# Mutating a nanobody against a barrier-to-autointegration factor-like protein

The target is the barrier-to-autointegration factor-like protein from the nasuta subgroup.

Target sequence: MNRDYPSTSQKQRDFMEPMGDKLVTRLPGIGETLGDRMTNAGYQKASQVLGQYLAVDQNRQEFGHFMKDTCNANTKQSSDCYNGLKEWTREFL

Starting nanobody (numbered sequentially, not by an antibody scheme): QVQLQESGGGLVQAGGSLRLSCAASGNIFDFRFFGWYRQAPGKEREFVAAIIWDDLRFYADSVKGRFTISRDNAKNTVYLQMNSLKPEDTAVYYCASNLKTYWGQGTQVTVSS

Backbone model:
Amino acid sequence: MNRDYPSTSQKQRDFMEPMGDKLVTRLPGIGETLGDRMTNAGYQKASQVLGQYLAVDQNRQEFGHFMKDTCNANTKQSSDCYNGLKEWTREFL
Amino acid sequence: QVQLQESGGGLVQAGGSLRLSCAASGNIFDFRFFGWYRQAPGKEREFVAAIIWDDLRFYADSVKGRFTISRDNAKNTVYLQMNSLKPEDTAVYYCASNLKTYWGQGTQVTVSS
């Protein structure tokens, strides 16, 4: 385990800044393994996952299906990512 | 209070193009989000495209490569360029700001075969 990787709670706090060109691994719930899968599926940047969150009209169940289908995320990983995006959009949009 | 006014809708043949405009006005000086949504008869409203600030652009899969969203910050106006239109693009198109807090009245787009 890389001790430099932040926890999910740490990532949720650190993610509360402008989106920019952040890699997908900056999203809560997405570590190195899921990030590699997301990148291979065409989602290298966090903004592209935000795009999917918007494309499903912020529907939690649909977003969860996307996360499962795209990177095999479990329920907690999907929920953490969804909540991170929900809070981000509330703050910055 | 924010007012959004869409324009540019109309009747067009399949394969044609239209450009929608959405002018925003009111007491808000910084529009961070503009979105386009559409609603066909008997269906739920669906996401079409969004622009966040002036650089992040997002599209529904059904319109990628055919539609382009852009904005003119001096006028607080957002545009939706719609190319290669198909009959299934027929809908009322709505502009939204502040993450769907404010909505325009909609503009009808009808694509004939």

All structures and binding outcomes here came from computational prediction, and none was measured.

## 1. I52Y

With I52Y, in the nanobody's CDR2, predicted binding was much weaker. I52 had packed against target L93, the last residue of the target chain, whereas the tyrosine variant could not be placed on the target reliably. A long ring with a polar tip may not have fitted the space that suited a compact aliphatic side chain. The starting design remained the template.

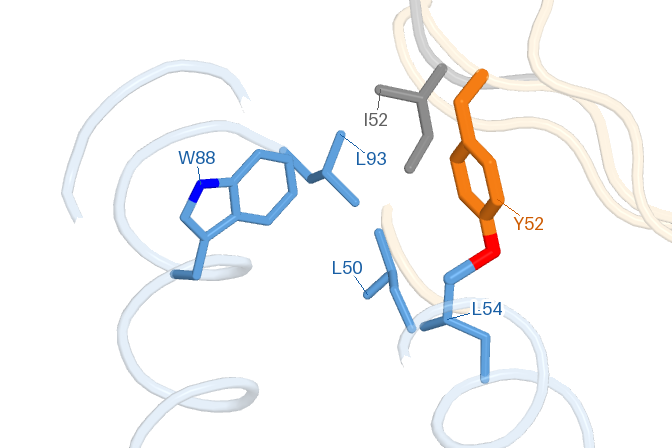
I52Y beside target L50, L54, W88 and L93, with the old side chain in gray, the new one in orange and target residues in blue. In every panel, a dashed line is a polar contact in that particular model; only those that persist from model to model count as bonds in the text.

## 2. W53Y/L56M/F58T/T101R

Predicted affinity rose with W53Y/L56M/F58T in CDR2 plus T101R in CDR3. W53 had only grazed target F92, while Y53 hydrogen-bonded to its backbone. L56 had brushed target M19 and S47, and the longer, more flexible M56 settled against helix residues S47, L50 and G51. F58 had covered target L50, G51 and L54. T58 kept the packing on G51 and L54 and added a hydrogen bond to the G51 backbone, which is accessible because glycine has no side chain.

Position 101 had no stable contact before or after. Elsewhere, nanobody F47 gained packing on target D57 and I52 on target L54, while nanobody R32 lost its bond to the target E91 backbone. The gain could not be assigned to one mutation, and all four went into the new template.

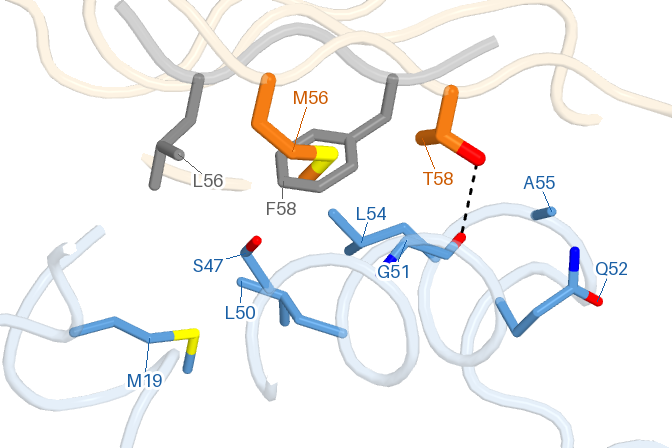
F58T and L56M with target M19, S47, L50, G51, Q52, L54 and A55.

## 3. N98G/L99P

The CDR3 pair N98G/L99P made the modelled interaction stronger. Position 98 only skimmed target L93 as either residue. In the template, L99 had leaned on the polar target Q58, whereas P99 packed against L93, a better match for a nonpolar side chain. Nanobody K100 also gained a hydrogen bond to the backbone of target D57. A flexible glycine next to a rigid proline may have let the loop adopt a better-fitting turn. Both mutations were carried forward.

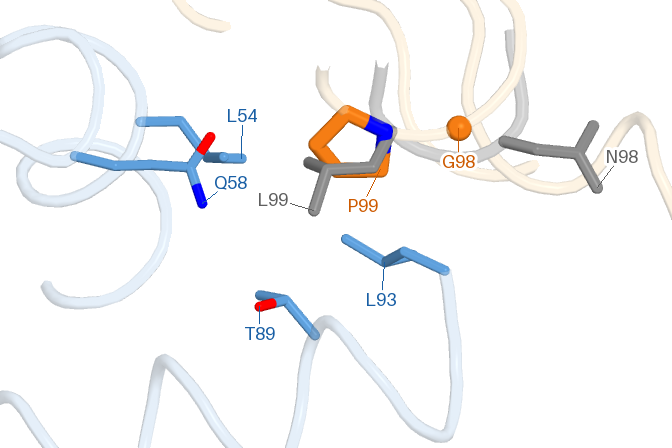
L99P and N98G near target L54, Q58, T89 and L93.

## 4. F33Y/I52L/Y53V/R101I

F33Y/I52L/Y53V/R101I, spread over all three CDRs, was computed to be strongly unfavorable. The nanobody bound in a different pose. Y33 still packed on target L54 and L93 as F33 had, but L52 lost the isoleucine's hold on those leucines and merely grazed L50. V53, with no hydroxyl, lost the bond to the target F92 backbone. I101 packed on target L54, whereas R101 had lain loosely by T89, R90 and L93. With the whole pose shifted, no single mutation could be blamed, and the template was kept.

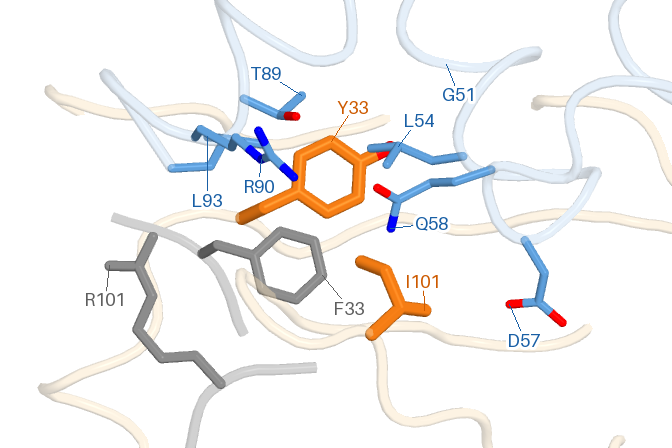
F33Y and R101I with target G51, L54, D57, Q58, T89, R90 and L93.

## 5. R32V/F33W

Predicted affinity fell sharply with R32V/F33W in CDR1. R32 had lightly touched target E91, F92 and L93, and F33 had packed on L54 and L93. The variant gave no dependable binding geometry, so its contacts could not be read. Tryptophan may have been too bulky for the leucine patch, or the loss of a polar side chain at 32 may have been enough. Neither mutation was retained.

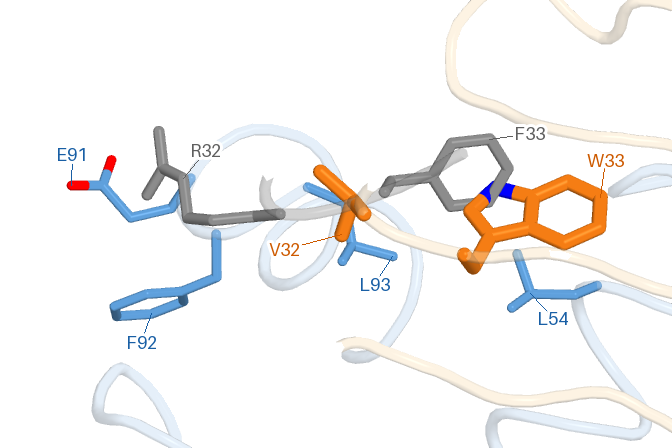
R32V and F33W next to target L54, E91, F92 and L93.

## 6. R101Y

R101Y alone, in CDR3, left predicted binding far weaker. The arginine had made only glancing contact with target T89, R90 and L93, yet with tyrosine there was no reliable pose. Those light contacts did not explain so large a loss. One possibility is that a rigid ring could not bend away from the end of the target helix as arginine could. The template kept R101.

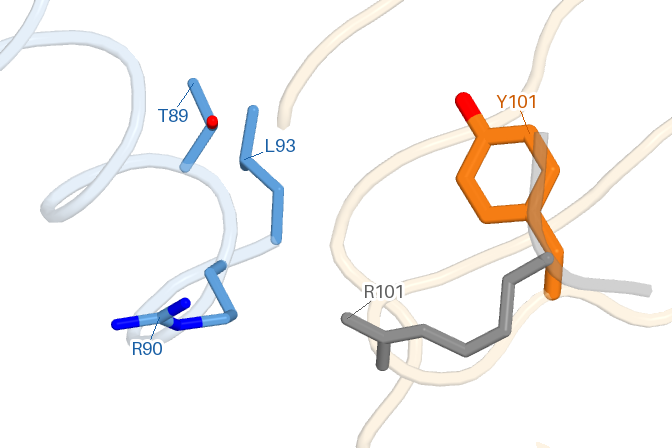
R101Y near target T89, R90 and L93, with the variant laid onto the earlier design's pose.

## 7. F33K/M56P

The modelled interaction got much weaker with F33K/M56P. F33 had rested on target L54 and L93, and M56 on S47 and G51, but the variant found no convincing placement. Lysine would have brought a charge to a hydrophobic patch, while proline would have shortened the reach of position 56 and constrained the CDR2 backbone. Either could have caused the loss, and both were dropped.

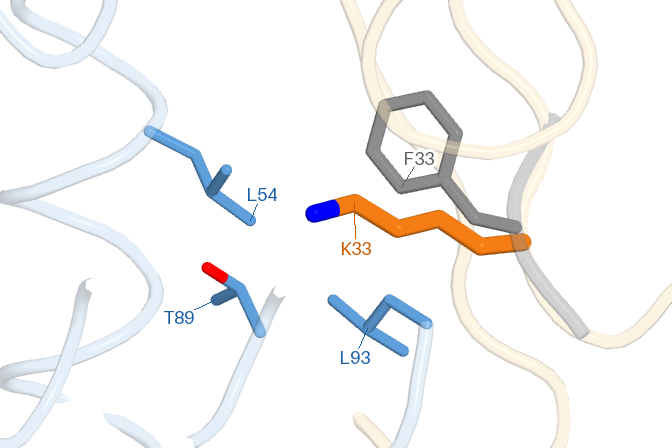
F33K by target L54, T89 and L93, with the variant superimposed on the earlier design's pose.

## 8. F34Y/G98Y

F34Y in CDR1 together with G98Y in CDR3 was computed to be unfavorable. Position 34 had no lasting target contact as either residue. G98 had only brushed target L93, and Y98 packed on L54, but in a different binding pose. A ring in place of glycine plausibly pushed the nanobody out of its earlier arrangement, so the new contact need not have been a net gain. The template was unchanged.

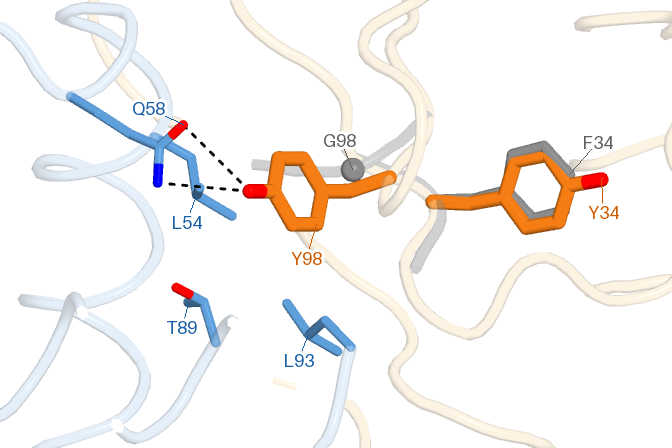
G98Y and F34Y with target L54, Q58, T89 and L93, the old binder laid onto the new pose.

## 9. F33V/Y53E/T58S/Y59W

For F33V/Y53E/T58S/Y59W, predicted affinity dropped steeply. No trustworthy pose emerged. In the template, F33 had packed on target L54 and L93, Y53 had bonded to the F92 backbone, T58 had engaged G51 and L54, and Y59 had just touched A55. The variant trimmed nonpolar surface at 33 and 58 and put a negative charge near the target's acidic E91 and chain end. These effects could not be separated, and the set was discarded.

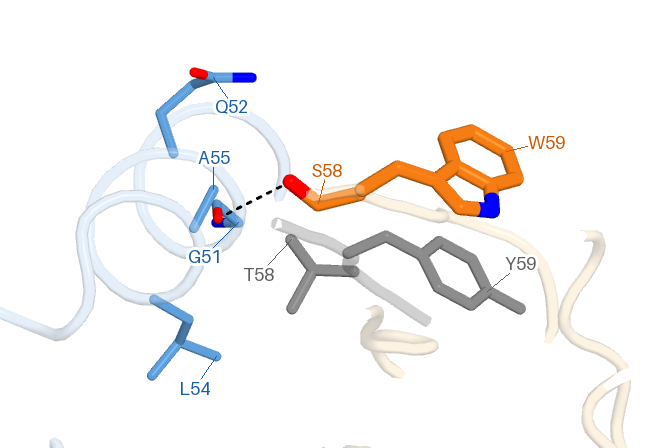
T58S and Y59W alongside target G51, Q52, L54 and A55.

## 10. T58F/R101K

Predicted binding was weaker with T58F/R101K. The restored F58 packed on target G51 and L54 but could not make threonine's hydrogen bond to the G51 backbone. Nanobody I52 also lost its packing on target L54, and M56 its packing on S47, suggesting that the larger ring held CDR2 away from the helix. K101 lacked even arginine's light contacts and may have contributed. T58 and R101 stayed.

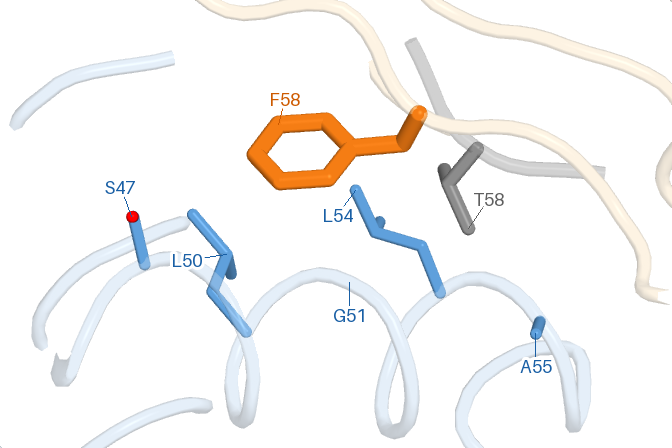
T58F against target S47, L50, G51, L54 and A55.

## 11. R32V

On its own, R32V was computed to be highly unfavorable. The complex again lacked a reliable pose, so this mutation could do the damage seen in variant 5 without F33W. R32's faint contacts with target E91, F92 and L93 did not account for that. The exposed backbone there may need a polar partner, or beta-branched valine may have distorted CDR1. The mutation was not kept.

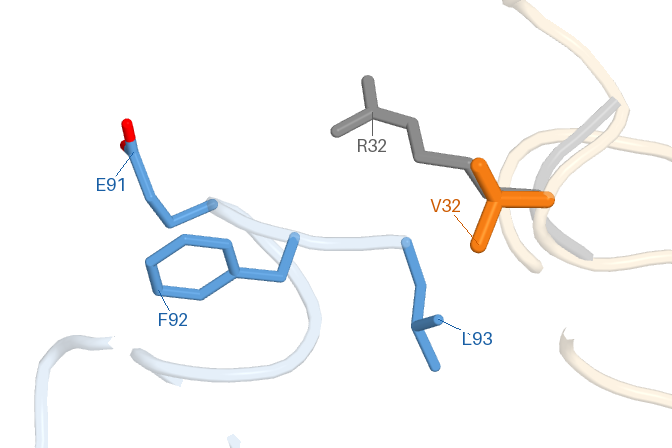
R32V near target E91, F92 and L93, with the variant overlaid on the earlier design's pose.

## 12. T58S/Y59I

T58S/Y59I in CDR2 lowered predicted affinity. S58 kept the hydrogen bond to the target G51 backbone and added one to the A55 backbone, but it packed only on G51 and no longer on L54. Position 59 grazed target A55 as either residue, and nanobody Y53 lost its bond to the target F92 backbone. Extra hydrogen bonding apparently did not make up for these losses, which hinted that threonine's methyl group mattered. The template stood.

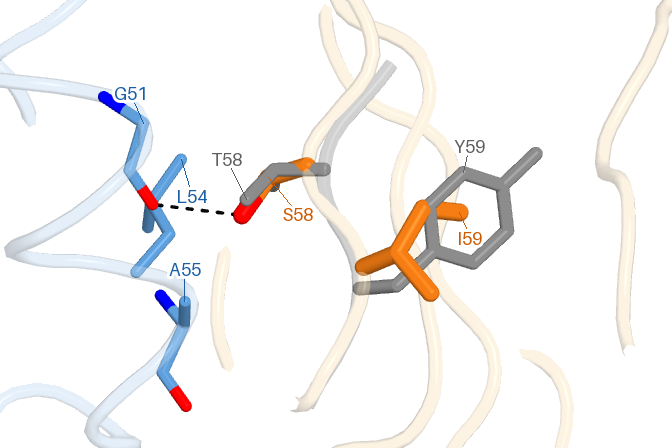
T58S and Y59I with target G51, L54 and A55.

## 13. Y53F

Y53F left predicted binding essentially unchanged. Removing the hydroxyl removed the hydrogen bond to the target F92 backbone, and the remaining ring lightly touched W88. That bond therefore seemed to be worth little, perhaps because water could satisfy the same groups. With nothing gained, the template retained Y53.

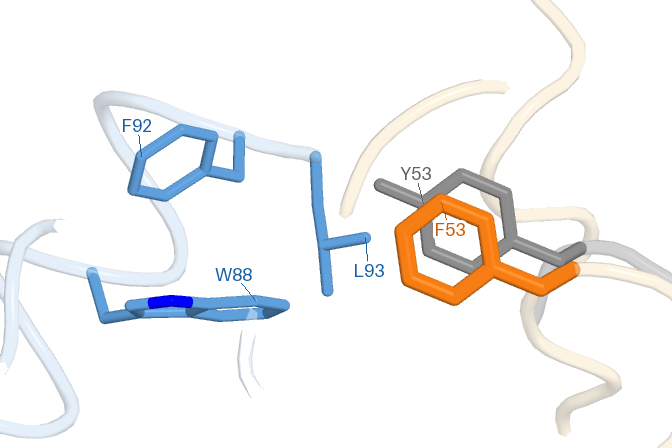
Y53F beside target W88, F92 and L93.

## 14. K100E

With K100E in CDR3, the modelled interaction became far weaker. K100 had formed a salt bridge with target D57, a loop residue, and a hydrogen bond to its backbone. E100 made no persistent target contact. The charge reversal removed an attraction and probably replaced it with repulsion from the aspartate, so K100 was kept.

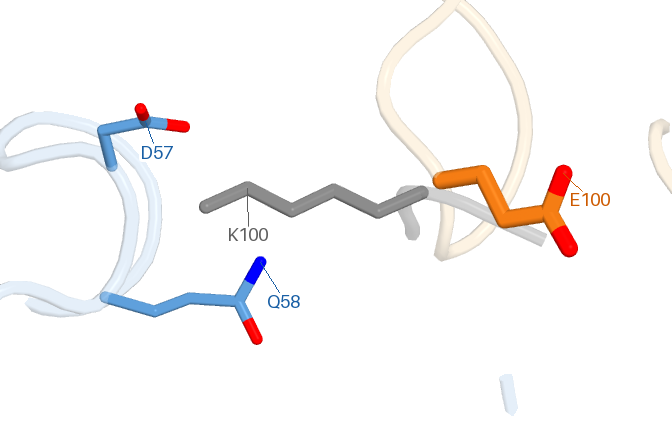
K100E near target D57 and Q58.

## 15. R32N/K100R

Predicted binding was stronger with R32N/K100R. Where R32 had only brushed the end of the target chain, the shorter N32 hydrogen-bonded to the backbone of F92. R100 preserved the salt bridge to target D57, though not lysine's backbone bond.

Position 32 evidently did not need a positive charge. Taken with R32V, this suggested that it needed a polar side chain able to donate hydrogen bonds. Neither mutation was tested alone, so the credit was shared, and the pair became part of the template.

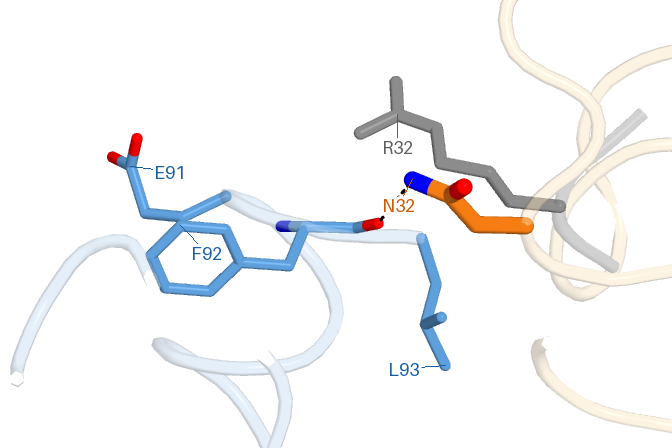
R32N with target E91, F92 and L93.

## 16. P99L

Reverting CDR3 with P99L caused a large fall in predicted affinity. P99 had packed on target L54 and L93, whereas L99 made only loose contact with L54, Q58, T89 and L93. The nanobody's framework residue F47 also lost its packing and its backbone hydrogen bond to target D57. Leucine is larger and more hydrophobic, so proline's advantage probably lay in its compact shape and its restraint of the loop. P99 remained.

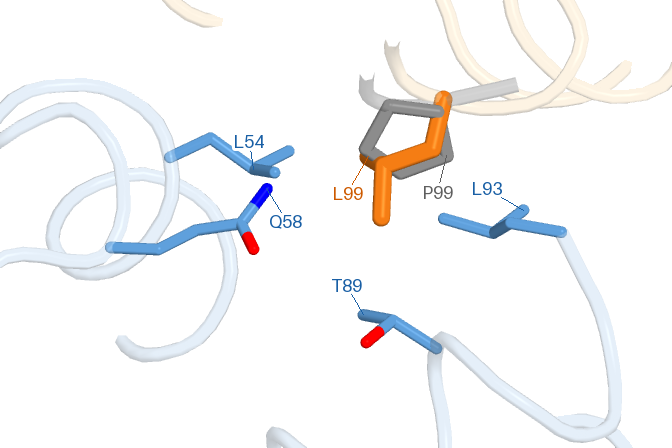
P99L among target L54, Q58, T89 and L93.

## 17. F33V

F33V by itself made predicted binding much weaker. F33 had spanned target L54 and L93, and with valine the nanobody had no well-defined pose. Valine is also nonpolar, so hydrophobicity alone was not enough, and the ring's reach and flat surface were probably needed. This mutation may also have accounted for much of the loss in variant 9. The template kept F33.

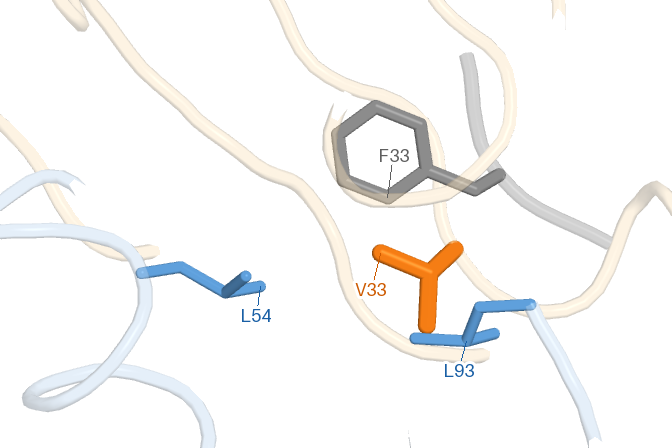
F33V next to target L54 and L93.

## 18. F31T

The modelled interaction got stronger with F31T in CDR1. Neither F31 nor T31 held a contact with the target, so the contacts offered no explanation. A small polar residue may have helped the loop present neighboring N32 and F33, but that is speculation. The mutation was carried forward.

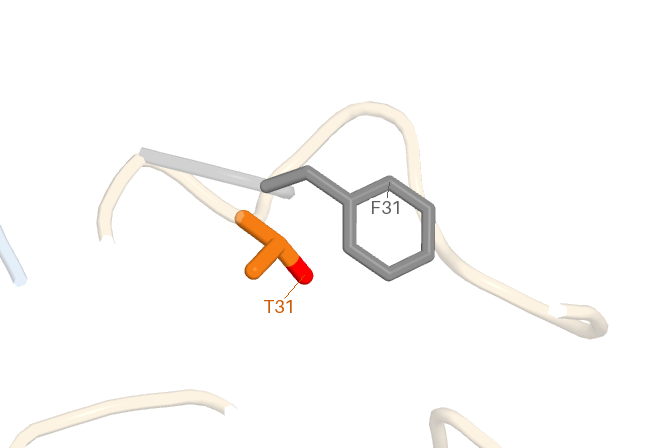
F31T, with no target residue close enough to be drawn.

## The final design and what the target wants

The best design overall was variant 18, carrying F31T/R32N/W53Y/L56M/F58T/N98G/L99P/K100R/T101R. Its predicted binding was much stronger than that of the starting nanobody, and its interface was modelled with confidence.

Final sequence: QVQLQESGGGLVQAGGSLRLSCAASGNIFDTNFFGWYRQAPGKEREFVAAIIYDDMRTYADSVKGRFTISRDNAKNTVYLQMNSLKPEDTAVYYCASGPRRYWGQGTQVTVSS

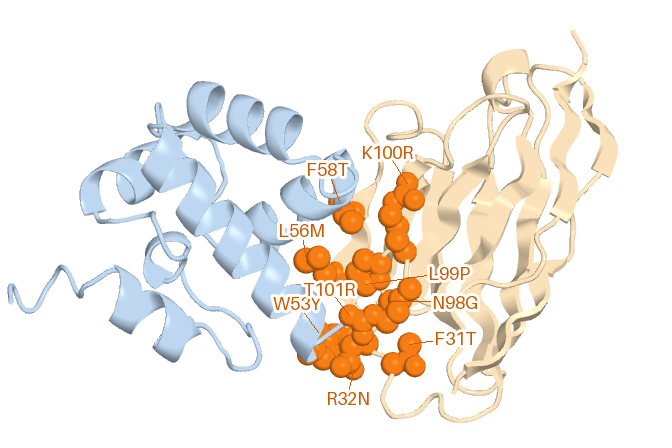
The whole final complex, with the target in pale blue, the nanobody in pale orange and side chains that differ from the start as orange spheres.

The predictions favored close nonpolar packing on target L54 and L93. Nanobody F33, I52 and P99 each contacted both leucines, and framework F47 covered target L54, A55 and D57. The preferred side chains were a phenyl ring at 33, a compact aliphatic residue at 52 and proline at 99, the last accompanied by glycine at 98.

Around that core, the predictions favored a positive charge at nanobody position 100 to pair with target D57, and polar groups facing exposed target backbone: N32 to F92, T58 to G51 and R101 to R90. Threonine suited 58 because it could both hydrogen-bond and pack. Nanobody M56 lay along target S47 and L50, although its contribution was never isolated. Y53 ended up packed on target W88, and phenylalanine had served about equally well there. Away from the contacts, threonine was preferred to phenylalanine at 31.

The clearest things to avoid, each computed to be very unfavorable as a single mutation, were valine at 32 or 33, tyrosine at 52 or 101, leucine in place of P99, and glutamate at 100.